Client: Which surface of the target does the binder cover?

Consultant: A mostly helical face, where aromatic side chains lie among lysines and arginines.

Client: The target is a HEAT repeat domain-containing protein from Stappiaceae: MRMQLAQILRKWDGKDTAPLEHAYSSFATEPDFTVHLVELCEIEECERGATWLLKHYVAKSRSGLPEQLAARHAAFAPKLTDWEARLHFLQYFEHLQIPEHLEDPLRQMIDSGLTSENKFVRAWSHYALAVLAQRFPAHKSHAIETLERSDACETAGSVKVRIRKALEKLKV

The starting design is a 69-residue minibinder: MAKSLEEELKERFEEIEDELFDIQMELYREFADESDGSELERIMNVLDRRYFELERRFYEFEEALEREQ

Structure prediction before any mutation:
Amino acid sequence: MRMQLAQILRKWDGKDTAPLEHAYSSFATEPDFTVHLVELCEIEECERGATWLLKHYVAKSRSGLPEQLAARHAAFAPKLTDWEARLHFLQYFEHLQIPEHLEDPLRQMIDSGLTSENKFVRAWSHYALAVLAQRFPAHKSHAIETLERSDACETAGSVKVRIRKALEKLKV
Amino acid sequence: MAKSLEEELKERFEEIEDELFDIQMELYREFADESDGSELERIMNVLDRRYFELERRFYEFEEALEREQ
Repeated sequence: MRMQLAQILRKWDGKDTAPLEHAYSSFATEPDFTVHLVELCEIEECERGATWLLKHYVAKSRSGLPEQLAARHAAFAPKLTDWEARLHFLQYFEHLQIPEHLEDPLRQMIDSGLTSENKFVRAWSHYALAVLAQRFPAHKSHAIETLERSDACETAGSVKVRIRKALEKLKV
Repeated sequence: MAKSLEEELKERFEEIEDELFDIQMELYREFADESDGSELERIMNVLDRRYFELERRFYEFEEALEREQ
């Protein structure tokens, strides 16, 4: 399974999701599927597809990863290089259990995305900031101030929508 | 506990909003390698403005529904 998944992900054109959907339907019921996906996220050639499959898994199962696996993946996430791989992580981040010692490295990753020229990464970085601040509330007021400042300056509608959702999450 | 109709409608709208966001990202992924990035940027700006307008209309609908309680 892992070697077949790796071959699919290395050969993937990075655009057409049909091969990824077929890989999911073929392997998602295998007992080590998510372990292999996390391992494949750590291979640069595979990270875009592997994080896509993790996002797809979280969406369909409505569950996150087992705690130990989530911690491994979150510890690696700041090393993801592909913009879409980072986007996928920011999107499923709210469904992961994150150990306290990872708060700072993840906050640095999220902070770098708040000013990304890629609006998709920028949008979900703002939402992830709220998720992090809700989990680890020491910096919650600062997160709210940052989000309010970003909302005042932001011009992309999709980013403004995510900032609004982020503020709703923190102010309730 | 049972979800109200309003709670279920809000969840449906959020799912639609997330899907629309992903459609924009998928279009960007498909065409980001094009040598003429200015045309893609104009298209993405149009889609982005429509997405924001749609989200505002979902919000207005949600408020209208709450007032009819």

Consultant: It meets that face with two helices. Every structure and outcome here is a computed prediction, untested by experiment. Each variant is compared with the template, the best design so far.

Client: What does F21Y/R29N/F52Y do?

Consultant: Predicted binding is far weaker, with no reliable pose. In the template's first helix, Phe21 lies against target Phe120, Ala123 and Trp124, and Arg29 forms a salt bridge with target Glu84. Burying a hydroxyl or losing that charge could be costly, but this variant cannot separate the replacements.

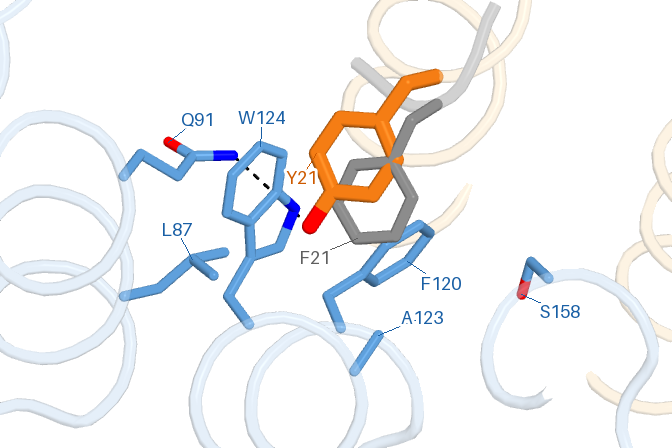
F21Y near target Phe120, Ala123 and Trp124, with the old side chain gray, the new one orange and target residues blue. The close-ups each come from a single predicted structure, whose polar contacts are dashed; the text follows the consensus of the predictions, so the two can differ.

Client: And F52Y alone?

Consultant: Predicted binding is stronger, making this the template. On the second helix, tyrosine keeps phenylalanine's contacts with target Gly157 and Lys160 and also touches Val161. Its hydroxyl may suit this partly polar edge. The previous loss therefore probably comes from F21Y, R29N or both.

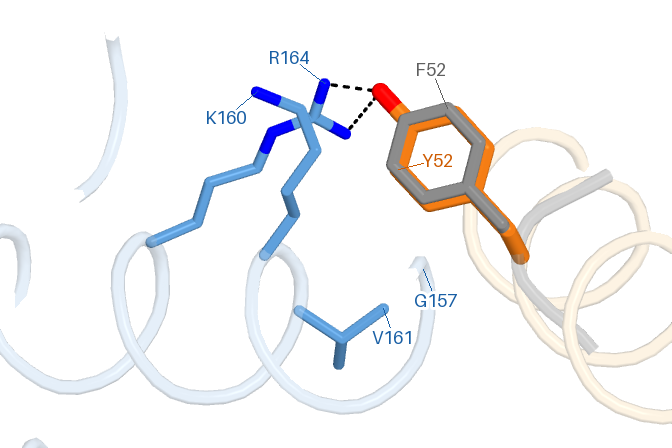
F52Y beside target Gly157, Lys160 and Val161.

Client: How about E30K?

Consultant: Computed binding goes down. Glu30, in the first helix, has a backbone hydrogen bond to target Lys15, which the new lysine only grazes. Binder Met25 also loses target Leu87. Like charges may be repelling each other.

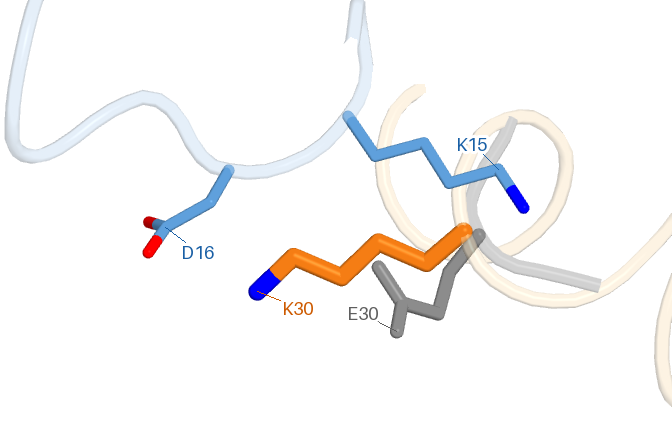
E30K with target Lys15 and Asp16.

Client: What happens with Q24M?

Consultant: Predicted binding is improved, and the replacement is kept. Both side chains rest against target Phe120 from the first helix, but nonpolar methionine is plausibly the better partner for that ring. Binder Met44 also gains a backbone hydrogen bond to target Lys119.

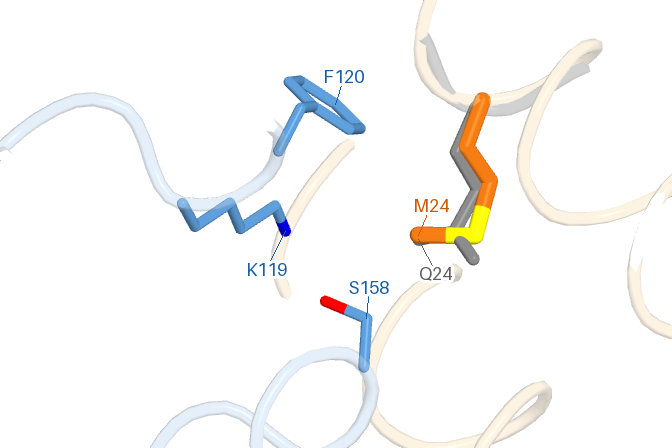
Q24M near target Lys119 and Phe120.

Client: And Y51L, in the second helix?

Consultant: Predicted binding is reduced. Tyr51 touches target Ser158 and Val161 and hydrogen-bonds to Arg162. Leucine, shorter and without a hydroxyl, retains only Ser158, which suggests that reach matters here.

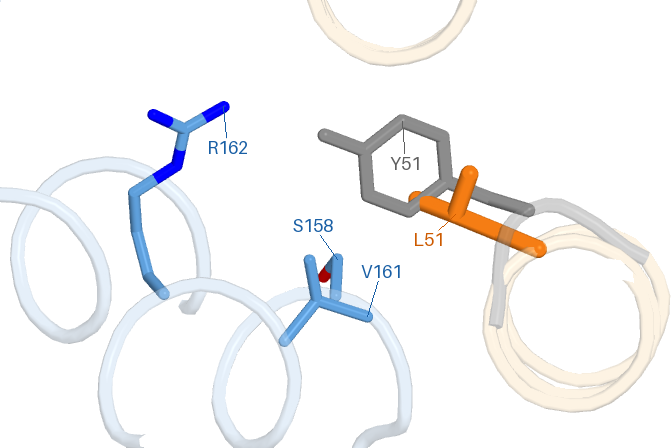
Y51L with target Ser158, Val161 and Arg162.

Client: What about E15D/F21V/D33E?

Consultant: Computed binding goes down sharply. Asp15 and the loop residue Glu33 gain salt bridges to target Arg62 and Lys15, respectively. But Val21 keeps only target Trp124 from phenylalanine's contacts, and polar links to target Arg162, Gln91 and the Lys15 backbone disappear. Lost packing may contribute, though no replacement is isolated.

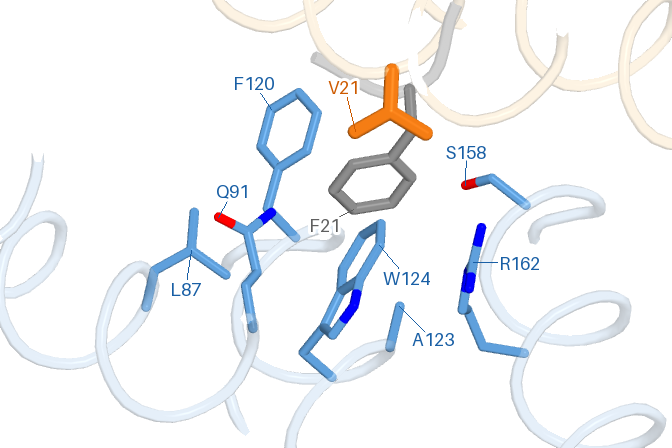
F21V near target Phe120, Ala123 and Trp124.

Client: How does E17D/M25V/E68L fare?

Consultant: Predicted binding is stronger, and all three enter the template. In the first helix, Asp17 pairs with target Arg162 instead of Lys165, while Val25 retains target Trp83, Leu87 and Phe120 but leaves Glu84. A compact hydrocarbon may suit that patch, though the credit cannot be assigned. Position 68, on the second helix, has no lasting target contact before or after.

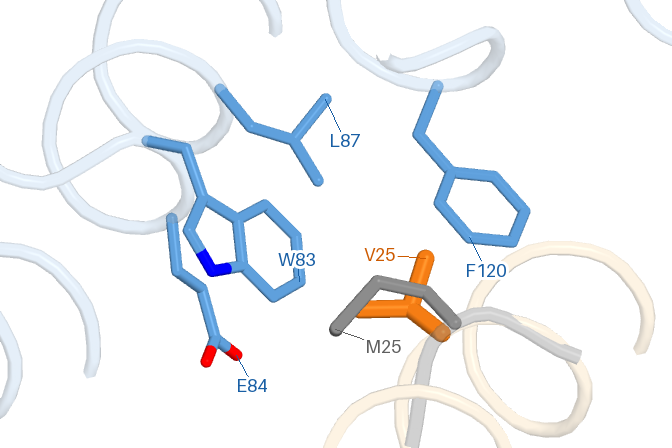
M25V among target Trp83, Glu84, Leu87 and Phe120.

Client: What comes of D18N/Y28F/E55L?

Consultant: Predicted binding is weaker. In the first helix, position 18 stays marginal and Phe28 preserves tyrosine's contacts with target Trp83 and Phe120. In the second, Leu55 still touches target Val161 but gives up salt bridges to Arg164 and Lys165. That lost charge is a plausible cause.

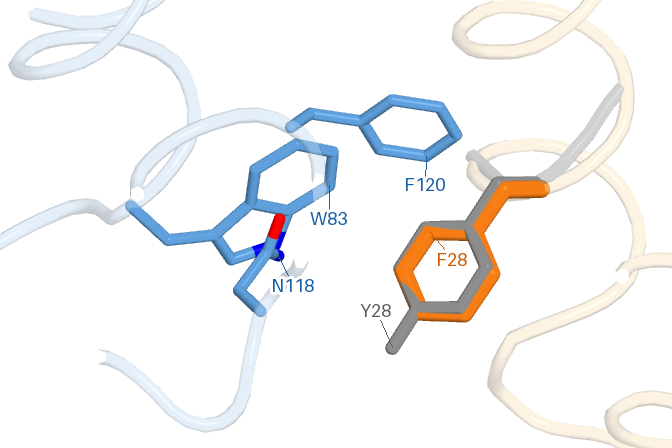
Y28F beside target Trp83 and Phe120.

Client: And M24W/V25H/D48N/E55F?

Consultant: Predicted binding is greatly reduced, and no dependable pose emerges. The template's Asp48, on the second helix, forms a salt bridge with target Lys119 and hydrogen bonds to the backbone of Gly157 and Ser158. This variant neutralizes both it and Glu55 while adding bulk near target Phe120, so several causes are possible.

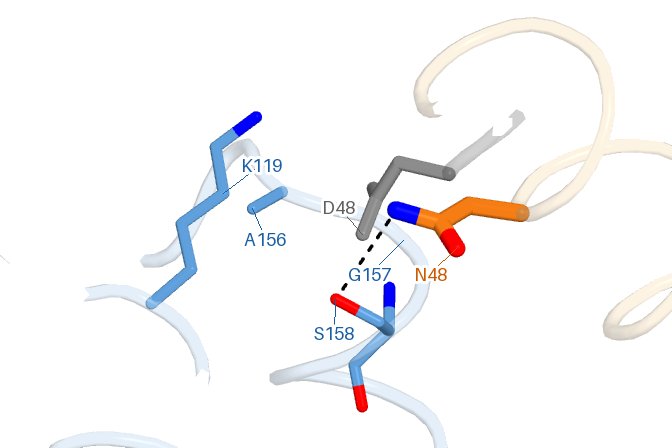
D48N with target Lys119, Gly157 and Ser158.

Client: What about D17T/V25L/Y28W/Y52Q?

Consultant: Computed binding goes down steeply. Thr17 trades the salt bridge with target Arg162 for a hydrogen bond to Lys165, and Gln52 loses target Lys160. Leu25 and Trp28 keep their predecessors' partners, but their extra bulk may crowd target Trp83 and Phe120. The blame remains unassigned.

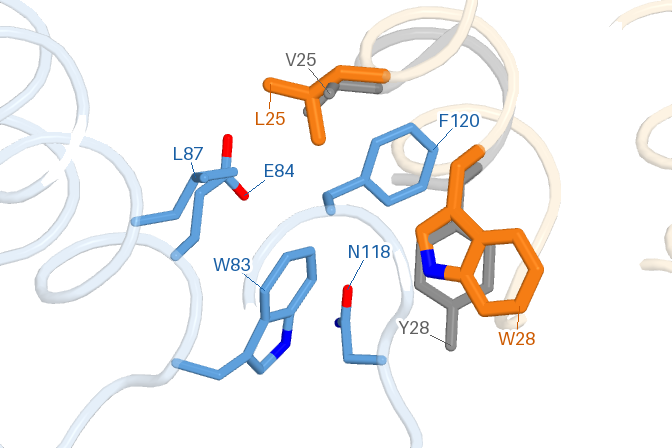
V25L and Y28W against target Trp83, Leu87 and Phe120.

Client: How does D22W/R29K/D33Y compare?

Consultant: Predicted binding is weaker. Trp22, in the first helix, loses the salt bridge to target Lys55 and just brushes target Trp52. Tyr33 touches target Lys15 but cannot pair with its charge. Lys29 keeps the bridge to target Glu84, with its backbone partner shifting from Lys15 to Gly14. Removing two acids may be the larger cost.

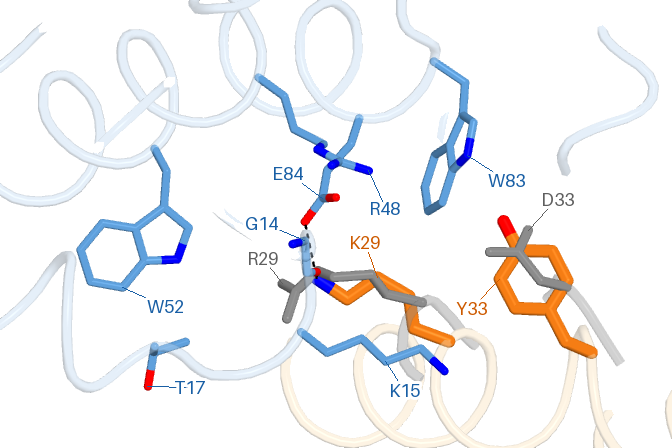
R29K and D33Y near target Gly14, Lys15, Trp83 and Glu84.

Client: What does Y51L do on this template?

Consultant: Again, predicted binding is reduced. Leucine scarcely reaches target Ser158 and Val161, both of which tyrosine rests against. The repeat supports a need for the larger side chain.

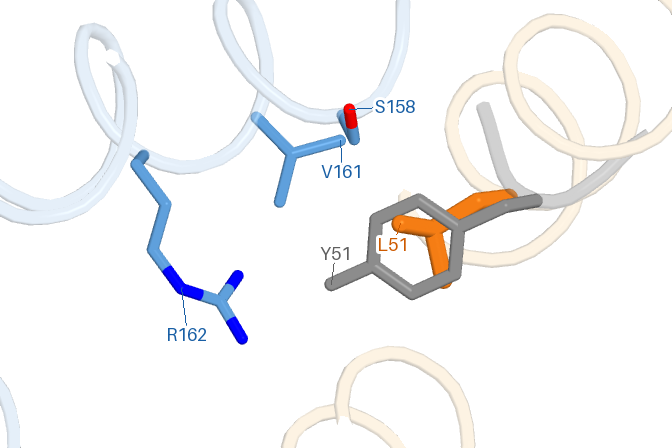
Y51L near target Ser158 and Val161.

Client: And D22I/E30A/D48E?

Consultant: Predicted binding is much weaker. Ile22 loses the link to target Lys55, and position 30 stays peripheral. Glu48 keeps the hydrogen bonds to target Gly157 and Ser158, but loses the Lys119 salt bridge and the packing against Ala156 and Gly157. Its charge is unchanged, so the extra length may fit poorly, though D22I could also contribute.

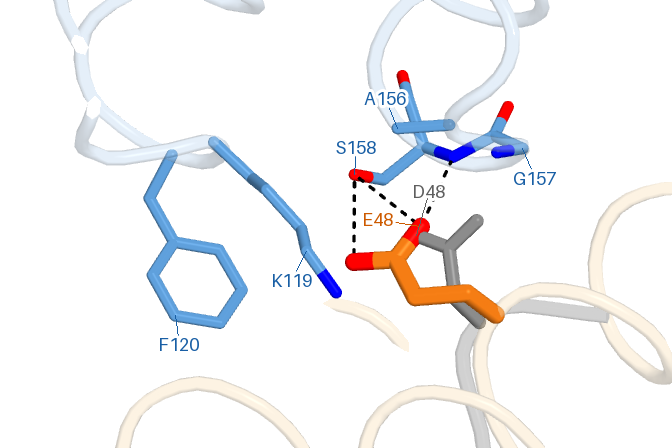
D48E with target Lys119, Ala156, Gly157 and Ser158.

Client: What happens with R29Y?

Consultant: Computed binding goes down a long way. Tyrosine touches target Trp83 and hydrogen-bonds to Glu84, but lacks arginine's salt bridge to that acid and its hydrogen bond to the Lys15 backbone. A long, positive side chain appears important here.

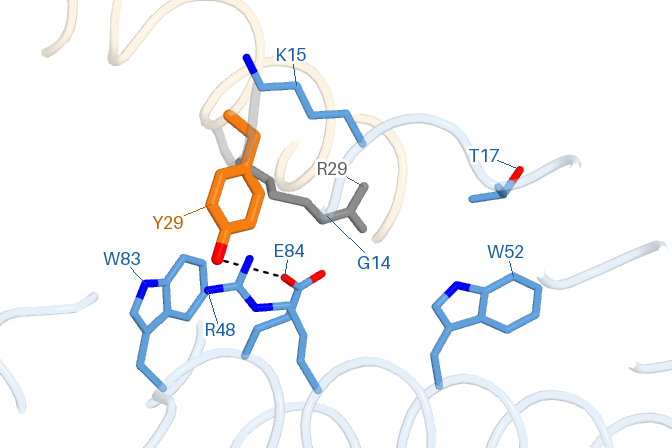
R29Y near target Lys15, Trp83 and Glu84.

Client: And D48Q?

Consultant: Predicted binding is drastically reduced, leaving no trustworthy pose. Glutamine is longer than aspartate and neutral, so it probably cannot reproduce the network with target Lys119, Gly157 and Ser158. This time the loss belongs to position 48 alone.

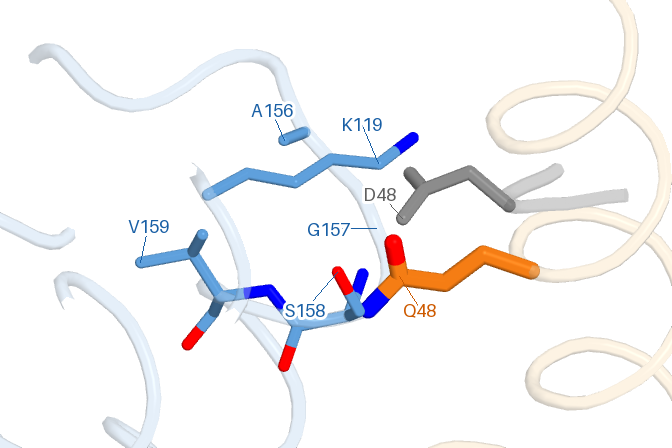
D48Q laid onto the earlier design's pose, beside target Lys119, Gly157 and Ser158.

Client: What about D22E/E30R/E55D/Y59Q?

Consultant: Computed binding goes up, and this becomes the template. Glu22 keeps target Lys55 and adds a hydrogen bond to Gln91. Arg30 forms a new salt bridge with target Asp16, which the earlier lysine did not, so reach may matter as well as charge. Asp55 retains target Val161 and Arg164 but loses Lys165. Gln59, on the second helix, rests against target Arg164, where tyrosine only skimmed Glu168. The gain belongs to the set.

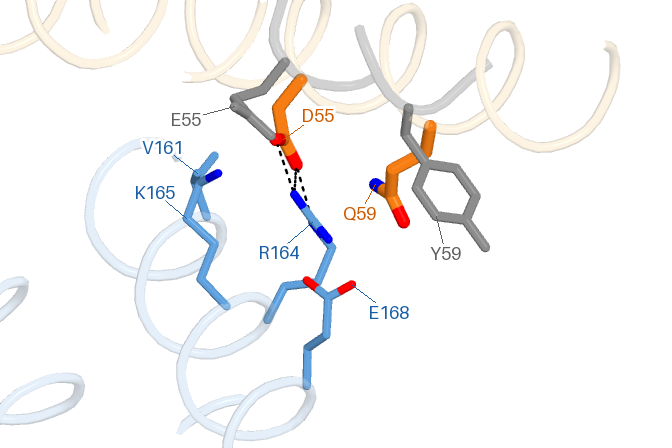
E55D and Y59Q near target Val161, Arg164, Lys165 and Glu168.

Client: And F21I/E22D/R30F/D33E?

Consultant: Predicted binding is essentially unchanged, so the template stays. Ile21 keeps only target Trp124, Asp22 loses target Gln91, Phe30 trades its salt bridge for packing on target Lys15 and Asp16, and Glu33 lets go of Lys15. Binder Tyr52 regains target Val161 and Gln59 hydrogen-bonds to Arg164, but the contacts do not readily explain the tie. It does show that a ring at 21 is not indispensable.

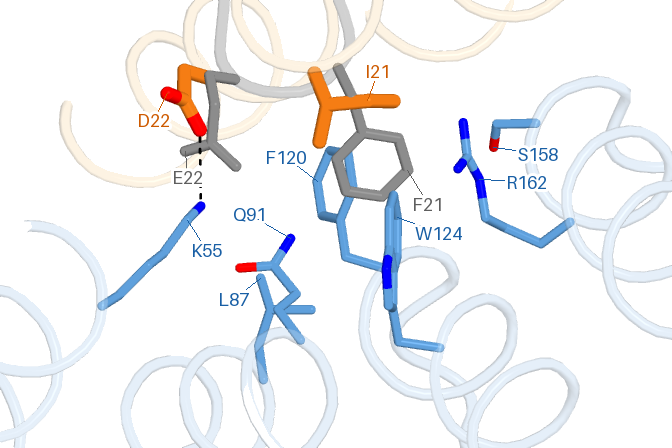
F21I and E22D near target Lys55, Gln91, Phe120 and Trp124.

Client: What does M24Y do?

Consultant: Predicted binding is weaker. Tyrosine keeps target Phe120, touches Ser158 and hydrogen-bonds to Lys119. However, binder Phe21 loses target Ala123, and Asp48 no longer packs against Lys119. The rigid ring may disturb neighbors that flexible methionine accommodates.

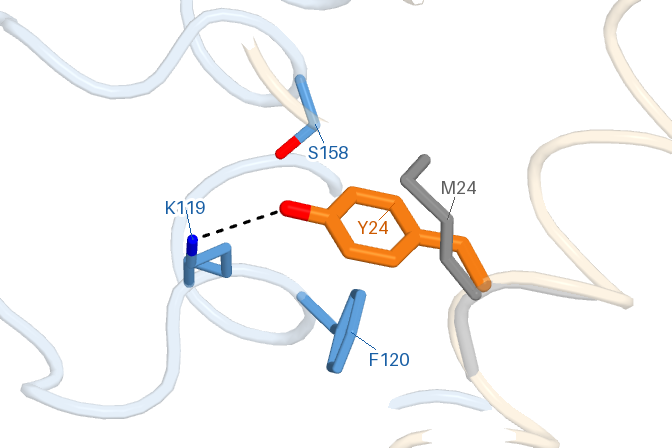
M24Y with target Lys119, Phe120 and Ser158.

Client: Which design is best overall?

Consultant: The one carrying E17D/D22E/Q24M/M25V/E30R/F52Y/E55D/Y59Q/E68L, with a confidently modelled interface and far stronger predicted binding than the start: MAKSLEEELKERFEEIDDELFEIMVELYRRFADESDGSELERIMNVLDRRYYELDRRFQEFEEALERLQ

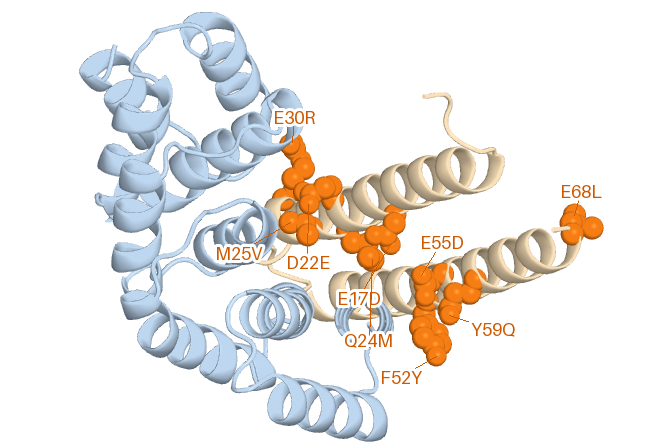
The final complex, with the target pale blue, the binder pale orange and side chains that differ from the start as orange spheres.

Client: So what does this target want from a binder?

Consultant: The predictions favor a nonpolar center surrounded by matched charges. Binder Phe21, Met24, Val25, Tyr28 and Met44 gather around target Phe120 and its neighbors, while Tyr51 and Tyr52 cover the stretch from target Gly157 to Val161. The clearest polar preferences are a short acid at 48, facing target Lys119 and the Gly157 and Ser158 backbone, and arginine at 29, facing target Glu84. Acids at 17, 22 and 55 suit target Arg162, Lys55 and Arg164, although that evidence comes from combined replacements.

The predictions argue against lengthening or neutralizing Asp48, shrinking Tyr51 to leucine, and placing tyrosine at 24 or 29 or lysine at 30. Extra bulk at 25 and 28 is also suspect, but less certainly so.